Mutating a nanobody against FKBP20-1

The target is the peptidyl-prolyl cis-trans isomerase FKBP20-1 from flowering plants.

Target sequence: MGDAIDLSGDGGVLKKIVRSAKPDAISPSDDLPVVDVHYEGILAEDEKVFDTTREDNLVFSFELGTGSVIRSWDIALKTMKVGEVAKITCKPEYAYGRAGSPPDIPPDATLIFEVELVACRPRKGASVGSVSEERARLEDLKKQREIAAAAKEDDKKKREEAKAAAAARIQAKLDAKKGPGKGKGKGKAK

Starting nanobody, numbered sequentially rather than by an antibody scheme: QVQLQESGGGLVQAGGSLRLSCAASGTISRFNSVGWYRQAPGKEREFVAAIQRIGPPLYADSVKGRFTISRDNAKNTVYLQMNSLKPEDTAVYYCAVSNGQDFGEGEVDYWGQGTQVTVSS

Predicted starting complex, target first:
Amino acid sequence: MGDAIDLSGDGGVLKKIVRSAKPDAISPSDDLPVVDVHYEGILAEDEKVFDTTREDNLVFSFELGTGSVIRSWDIALKTMKVGEVAKITCKPEYAYGRAGSPPDIPPDATLIFEVELVACRPRKGASVGSVSEERARLEDLKKQREIAAAAKEDDKKKREEAKAAAAARIQAKLDAKKGPGKGKGKGKAK
Amino acid sequence: QVQLQESGGGLVQAGGSLRLSCAASGTISRFNSVGWYRQAPGKEREFVAAIQRIGPPLYADSVKGRFTISRDNAKNTVYLQMNSLKPEDTAVYYCAVSNGQDFGEGEVDYWGQGTQVTVSS
Repeated sequence: MGDAIDLSGDGGVLKKIVRSAKPDAISPSDDLPVVDVHYEGILAEDEKVFDTTREDNLVFSFELGTGSVIRSWDIALKTMKVGEVAKITCKPEYAYGRAGSPPDIPPDATLIFEVELVACRPRKGASVGSVSEERARLEDLKKQREIAAAAKEDDKKKREEAKAAAAARIQAKLDAKKGPGKGKGKGKAK
Repeated sequence: QVQLQESGGGLVQAGGSLRLSCAASGTISRFNSVGWYRQAPGKEREFVAAIQRIGPPLYADSVKGRFTISRDNAKNTVYLQMNSLKPEDTAVYYCAVSNGQDFGEGEVDYWGQGTQVTVSS
């Protein structure tokens, strides 16, 4: 496992990045806990594919941290960015354990998933008023800050231009008083 | 489109068992969740059990330990084994599939037509 990262601390969940996300890509968060993923899962023992979202090209969606997926996925998806593809190796204690998941996943199976994080979204079951209002308020604040910053930069430019124009007028006035032929009377002085 | 057809309902004595089946016209193993809801007369439809594509089965608290959900992907069929039935389990049971974020009622994409389960005292 050359570049694999141990996400669980005990070797039970290993991550290897297959395709990096853009540097500014978003990650799941308390505000964006629902993830949309594509994946293909294989049994490590014989590399048999037991499931894939690629055949019908429909994403699998779930909310992180709710126990709605196997533990390895709750751990791994929190570390991913949108657009990232990773290979996640999951020991049985972080997957389906001794029980397995008949008929496709036998007891004590180590699973390997290639997972693409497609999107992160807010939870849809939250109170619409409180969640939607807070998000809209935050977005409005972001827009206000951006507008204020742009206006501040414009004001700065206008002040600098006014300063330059004032300085140019003063210099032209000084040059006119000196008259022709006197503008460079002082070089090195001795 | 996916069509869902429930079967296996009927009348049973309290303490008895029934096994519900839900046959699908399409591949059910590719939905994010498949499972069952039920609706008793005069009540809102409520979650019963679900199989998640990547995760453990989920059960409503009222049925844990008594009901078991399973599936047969080759037959495109999901089952609900209902043991130790009680009169309060009387309801129309609906098969459902979802590609949403969870198996919440608003996330269900396709519903079956329902099968009646009646548990007599």

Every structure here is computed, and every judgment about binding is inferred from those structures rather than measured.

The first variant carries Ile54→Tyr in the nanobody's CDR2. Ile54 sits in a hydrophobic pocket formed by the target's Tyr39, Phe60, Val69, Ile70, Trp73 and Phe113. With this mutation, the starting design is predicted to remain by far the better binder, so it stays as the current lead. The variant has no reliable pose, probably because tyrosine's rigid ring and hydroxyl fit the pocket poorly.

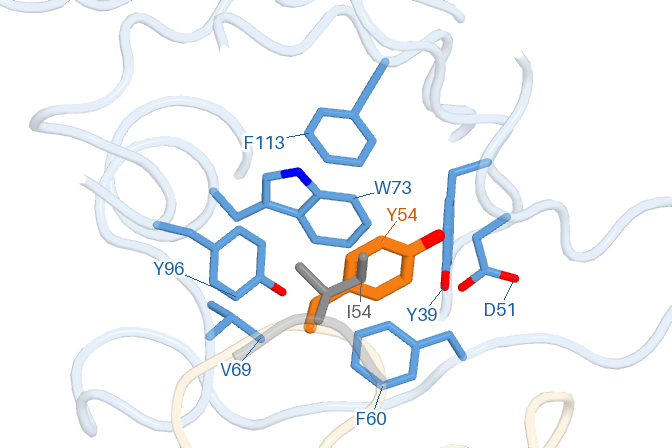
Ile54→Tyr on the starting pose near target Tyr39, Phe60 and Trp73, with the old side chain gray, the new one orange and target residues blue. Dashes in these pictures mark polar contacts in a single prediction; the discussion ignores those that don't recur across predictions.

Gly100→Thr changes a CDR3 residue that has no steady contact with the target. Modelling suggests that it enhances recognition, and the variant becomes the current lead. Thr100 only grazes the target's Arg145, but the nanobody adopts a different pose. Replacing flexible glycine may favor another loop shape, since the new contact alone explains little.

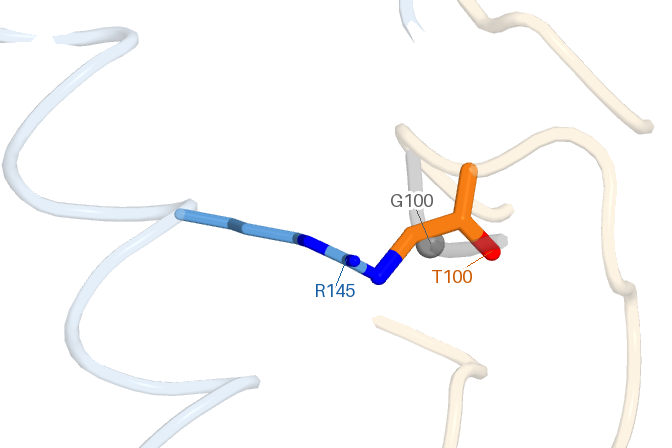
Gly100→Thr beside target Arg145.

The next variant combines Gly55→Leu in CDR2 with Thr100→Asp. The backbone of Gly55 hydrogen-bonds to the target's Tyr96, while Thr100 brushes its Arg145. Predicted binding is essentially unchanged, and neither mutation is kept. In a different pose, Leu55 retains the backbone bond and rests against the target's Ser68 and Val69, while Asp100 finds no steady partner. Both changes may be harmless, or their effects may cancel.

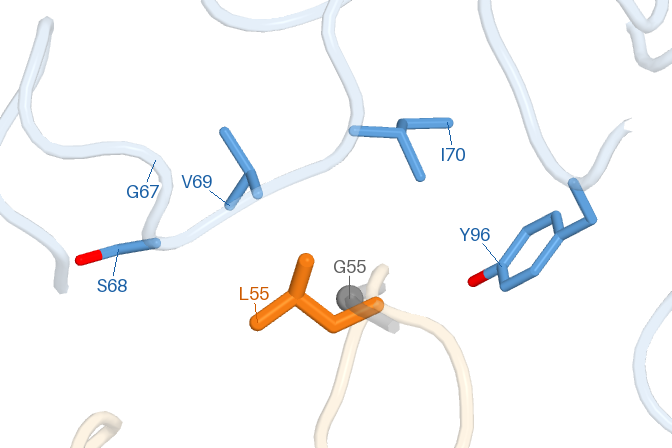
Gly55→Leu near target Ser68, Val69 and Tyr96.

Ile54→Leu alters the pocket residue, which in the current lead also forms a backbone hydrogen bond with the target's Ile70. The modelled interface becomes neither stronger nor weaker, so isoleucine stays. Leu54 keeps that bond and still touches the target's Phe60, Trp73 and Phe113, giving up packing on Tyr39 and Ile70 but gaining a backbone bond to Tyr96. An aliphatic side chain of the same size appears to serve equally well.

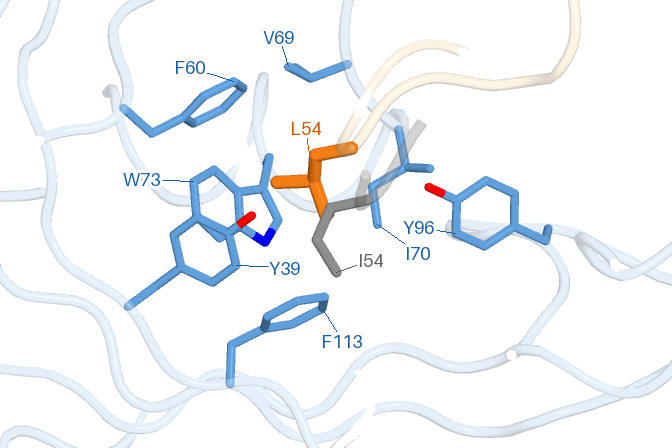
Ile54→Leu among target Phe60, Ile70, Trp73 and Phe113.

Arg30→Asn in CDR1 is paired with Arg53→Ser in CDR2. Arg30 forms a salt bridge with the target's Asp56. Arg53 forms one with the target's Asp51, hydrogen-bonds to its Tyr39 and Thr52 backbone, and lies against its Phe60. The current lead is expected to be much the better binder, and it stands. No dependable pose emerges. Serine is too short to reproduce arginine's network, although this pair cannot show which loss matters more.

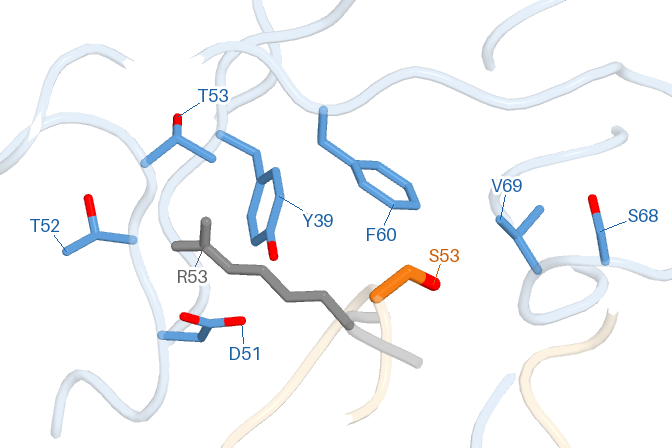
Arg53→Ser near target Tyr39, Asp51, Thr52 and Phe60.

Pro57→Ile replaces a CDR2 residue with no lasting target contact. The model indicates better recognition, making this variant the current lead. Ile57 has no steady contact either, but the pose shifts: the nanobody's Pro56 meets the target's Ser68, and its framework Asn73 hydrogen-bonds to the target's Asp104. Removing proline's backbone constraint may let the loop settle more favorably.

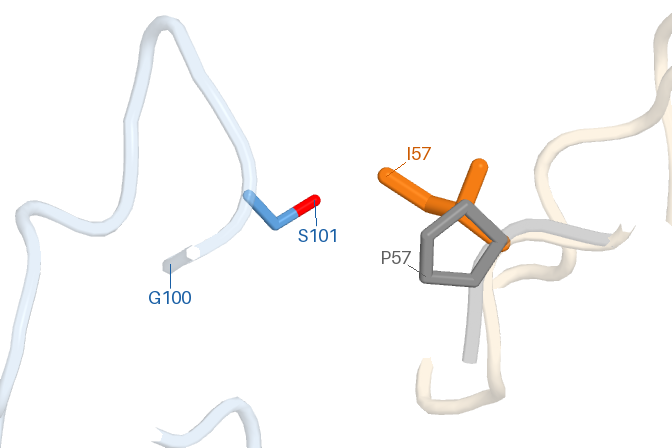
Pro57→Ile near target Gly100 and Ser101.

Gly55→Phe and Tyr59→Glu come together in CDR2. Gly55 supplies the backbone bond to the target's Tyr96, whereas Tyr59 has no regular partner. Binding is predicted to be compromised, and both are discarded. Phe55 keeps the bond and leans on the target's Ser68 and Val69, while Glu59 remains unengaged. The shifted pose adds some packing but loses the contacts just gained by the nanobody's Pro56 and Asn73. The bulky ring may displace the loop, though the glutamate could also be responsible.

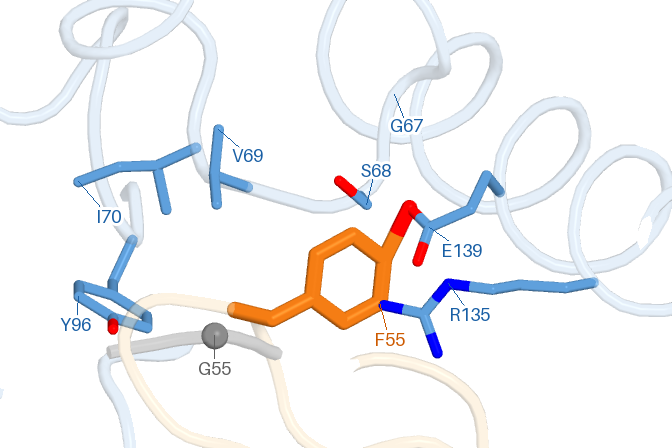
Gly55→Phe near target Ser68, Val69 and Tyr96.

Another variant joins Arg30→Asn to Ile54→Met. Arg30 now only skims the target's Asp56 and Leu58, and Ile54 occupies the pocket. The computed interface is about as strong as before, so the current lead is unchanged. Met54 preserves the pocket contacts and also reaches the target's Phe50, while Asn30 hydrogen-bonds to its Lys152. Flexible methionine seems to adapt to the cavity. The apparent tolerance of Asn30 also points to Arg53→Ser as the likelier cause of the earlier loss.

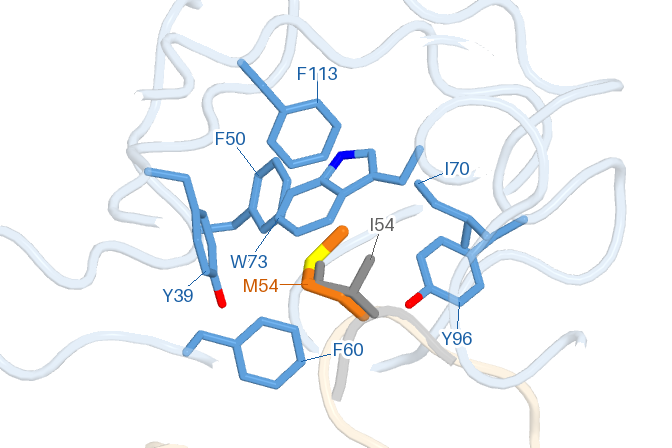
Ile54→Met among target Tyr39, Phe50, Phe60 and Trp73.

Gly55→Ala is next combined with Ile57→Gln. Gly55 bonds through its backbone to the target's Tyr96, and Ile57 has no stable contact. This variant is predicted to outperform the current lead and replaces it, carrying Thr100 forward too. Ala55 keeps the backbone bond, and Gln57 hydrogen-bonds to the backbone of the target's Pro102. The nanobody's Ile54 gains packing on the target's Val69, although its Pro56 and Asn73 lose their bonds or packing with the target's Ser68 and Asp104. Alanine may steady the turn while glutamine adds a polar anchor, but their contributions cannot be separated.

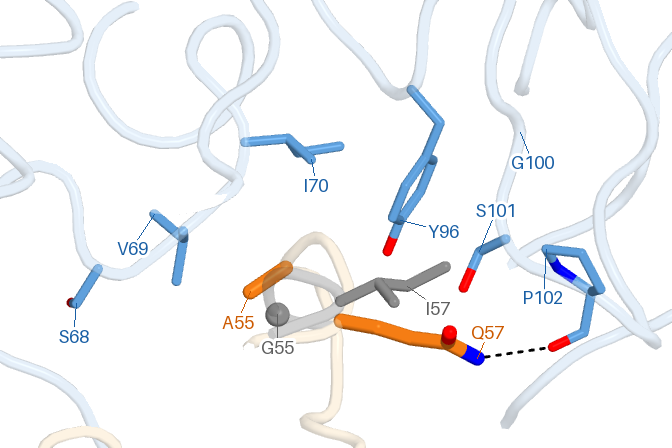
Gly55→Ala and Ile57→Gln near target Tyr96 and Pro102.

Arg53→His accompanies Gln101→Asp in CDR3. Arg53 holds its network around the target's Asp51. Gln101 lies against the target's Phe60, Phe62, Ser68 and Val69 and hydrogen-bonds to the Ser68 backbone. The model suggests severely hindered recognition, and the pair is dropped. No credible pose is found. Histidine lacks arginine's reach and dependable charge, while aspartate brings a charge to a largely nonpolar patch, so either could be at fault.

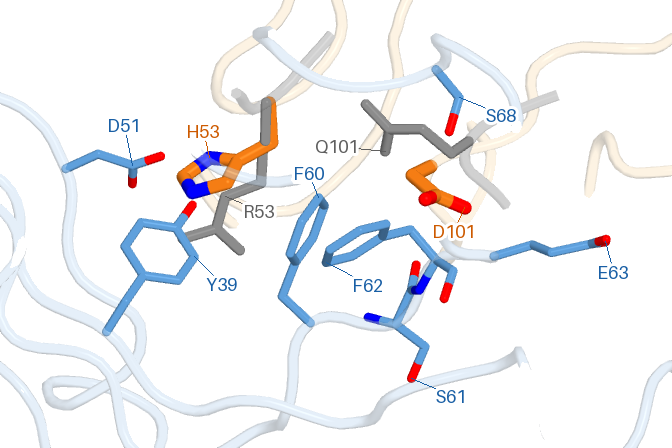
Arg53→His and Gln101→Asp on the lead's pose near target Asp51, Phe60, Phe62 and Ser68.

Ile54→Gln is also tried with Gln101→Asp, changing both the pocket residue and the glutamine beside the target's Phe60 and Phe62. Binding would probably be greatly compromised, so the current lead stays. The complex cannot be placed with confidence. Burying a polar amide among aromatic rings is likely to be costly, but Asp101 could account for the result as well.

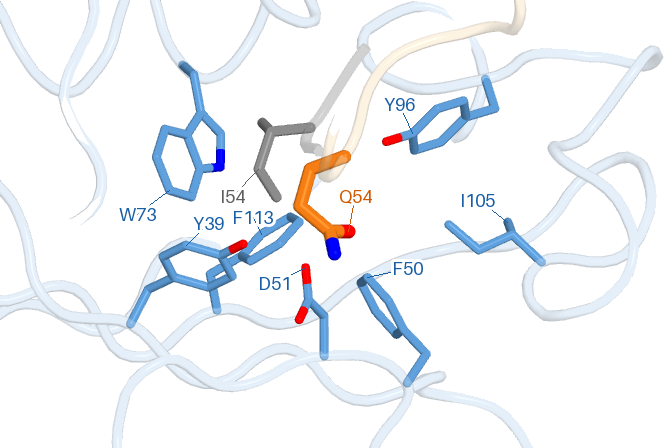
Ile54→Gln on the lead's pose near target Tyr39, Trp73 and Phe113.

Gln101→Leu, on its own, replaces the residue that both packs on that patch and bonds to the target's Ser68 backbone. The predicted interface becomes weaker, and glutamine is retained. Leu101 still touches the target's Phe60 and Ser68 but loses Phe62, Val69 and the hydrogen bond. The nanobody's Arg30 and Asn32 also lose contacts. The site appears to reward glutamine's length and hydrogen-bond donor more than hydrophobicity alone.

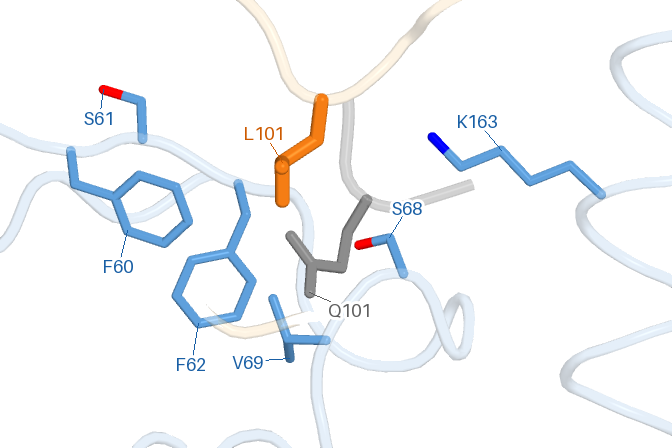
Gln101→Leu near target Phe60, Phe62, Ser68 and Val69.

Ile54→Phe comes with Leu58→Pro in CDR2. Ile54 fills the pocket, while Leu58 just reaches the target's Arg169. The current lead is predicted to bind far better and is kept. The variant yields no trustworthy pose. As with tyrosine, a rigid ring may not fit the pocket, though proline could independently distort the loop.

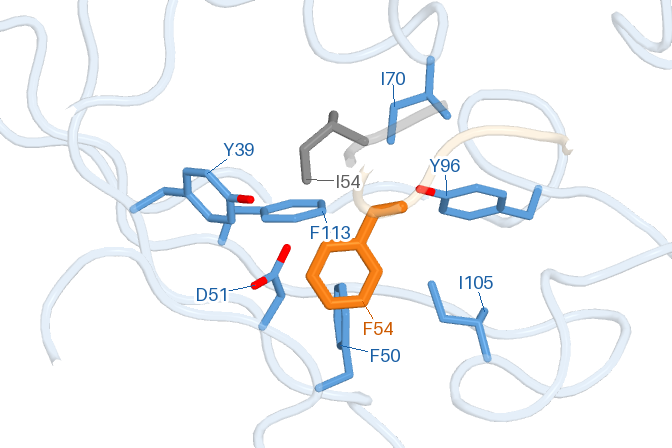
Ile54→Phe on the lead's pose near target Tyr39, Ile70 and Phe113.

Arg53→Tyr alone exchanges the residue that engages the target's Tyr39, Asp51, Thr52 and Phe60. Modelling suggests that recognition is greatly hindered, so arginine stays. No convincing pose remains. Tyrosine can pack and hydrogen-bond but cannot form a salt bridge. Together with the serine and histidine variants, this implies a need for a long, positively charged side chain.

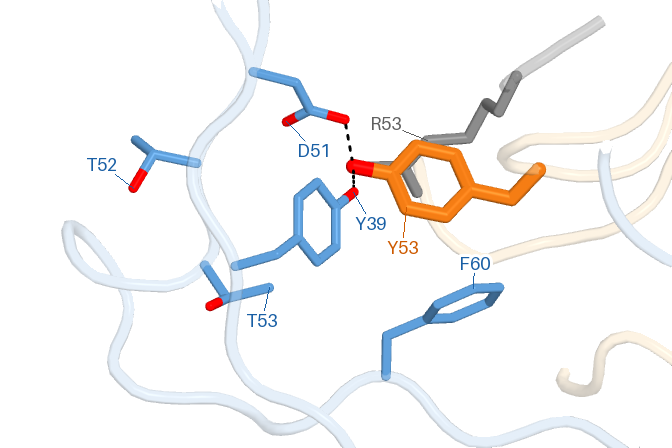
Arg53→Tyr near target Tyr39, Asp51, Thr52 and Phe60.

Asn32→Asp alters a CDR1 residue that touches the target's Phe60 and hydrogen-bonds to its Ser61 backbone. Binding is expected to suffer, and the mutation is set aside. Asp32 keeps the packing but loses the bond, and the nanobody's Gln101 slips off the target's Val69. Aspartate has nearly the same shape as asparagine, so its missing hydrogen-bond donor or added charge is the likely cause.

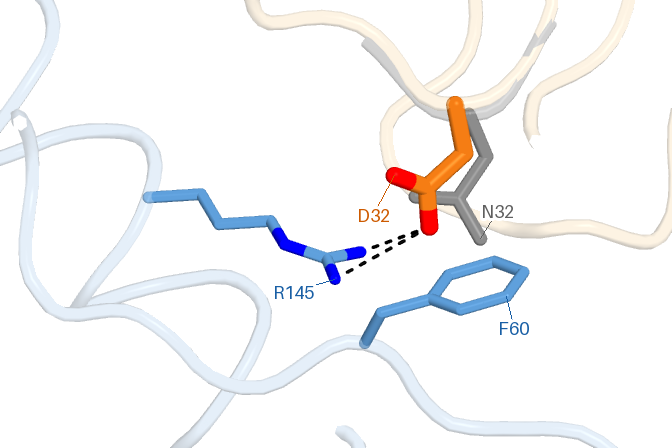
Asn32→Asp near target Phe60 and Arg145.

Asp102→Gly changes a CDR3 residue that forms a salt bridge with the target's Arg169. The computed interface weakens, and the current lead stands. Gly102 makes no steady contact, and the nanobody's Asn32 loses its bond to the target's Ser61. The lost charge pair and a looser loop may both contribute.

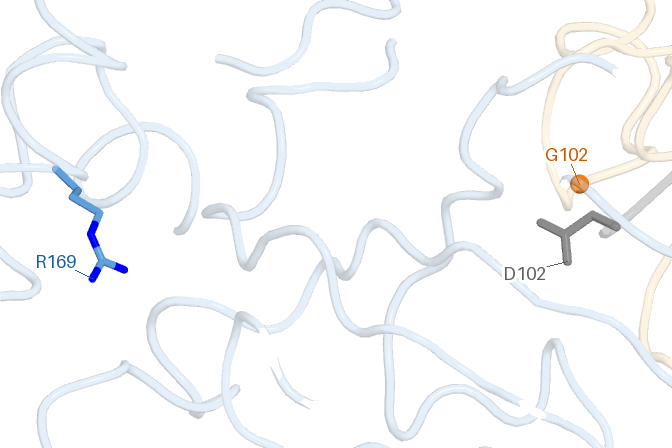
Asp102→Gly beside target Arg169.

The best design overall carries Gly55→Ala, Pro57→Gln and Gly100→Thr. It is predicted to bind far better than the starting nanobody, although its modelled interface is only moderately confident.

Final sequence: QVQLQESGGGLVQAGGSLRLSCAASGTISRFNSVGWYRQAPGKEREFVAAIQRIAPQLYADSVKGRFTISRDNAKNTVYLQMNSLKPEDTAVYYCAVSNTQDFGEGEVDYWGQGTQVTVSS

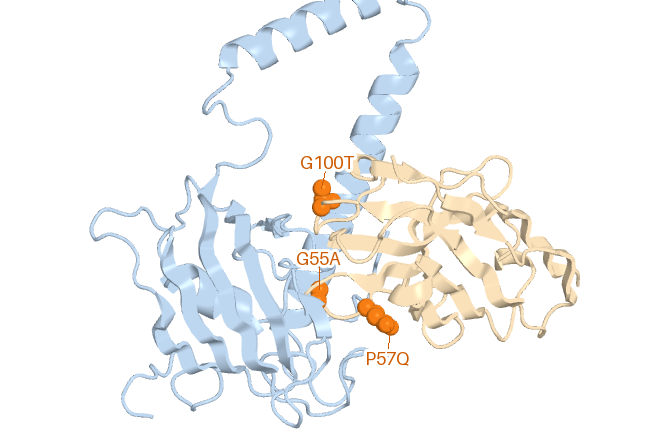
The final complex, with the target pale blue, the nanobody pale orange and the mutated side chains as orange spheres.

For this target, the predictions favor a CDR2 anchor made of Arg53, paired with the target's Asp51, and a nonaromatic hydrophobic residue at position 54, where isoleucine, leucine and methionine perform similarly. Around it they favor neutral amides able to bond to the target's backbone: Asn32 to Ser61, Gln101 to Ser68 and, less certainly, Gln57 to Pro102. They also favor an acidic residue at nanobody position 102 facing the target's Arg169, alanine at 55 alongside Gln57, and threonine over glycine at 100. Changes to avoid are replacing Arg53, putting aspartate at 32 or leucine at 101, and placing tyrosine at 54. Phenylalanine or glutamine at 54 and aspartate at 101 also look unfavorable, though each is seen only alongside another mutation.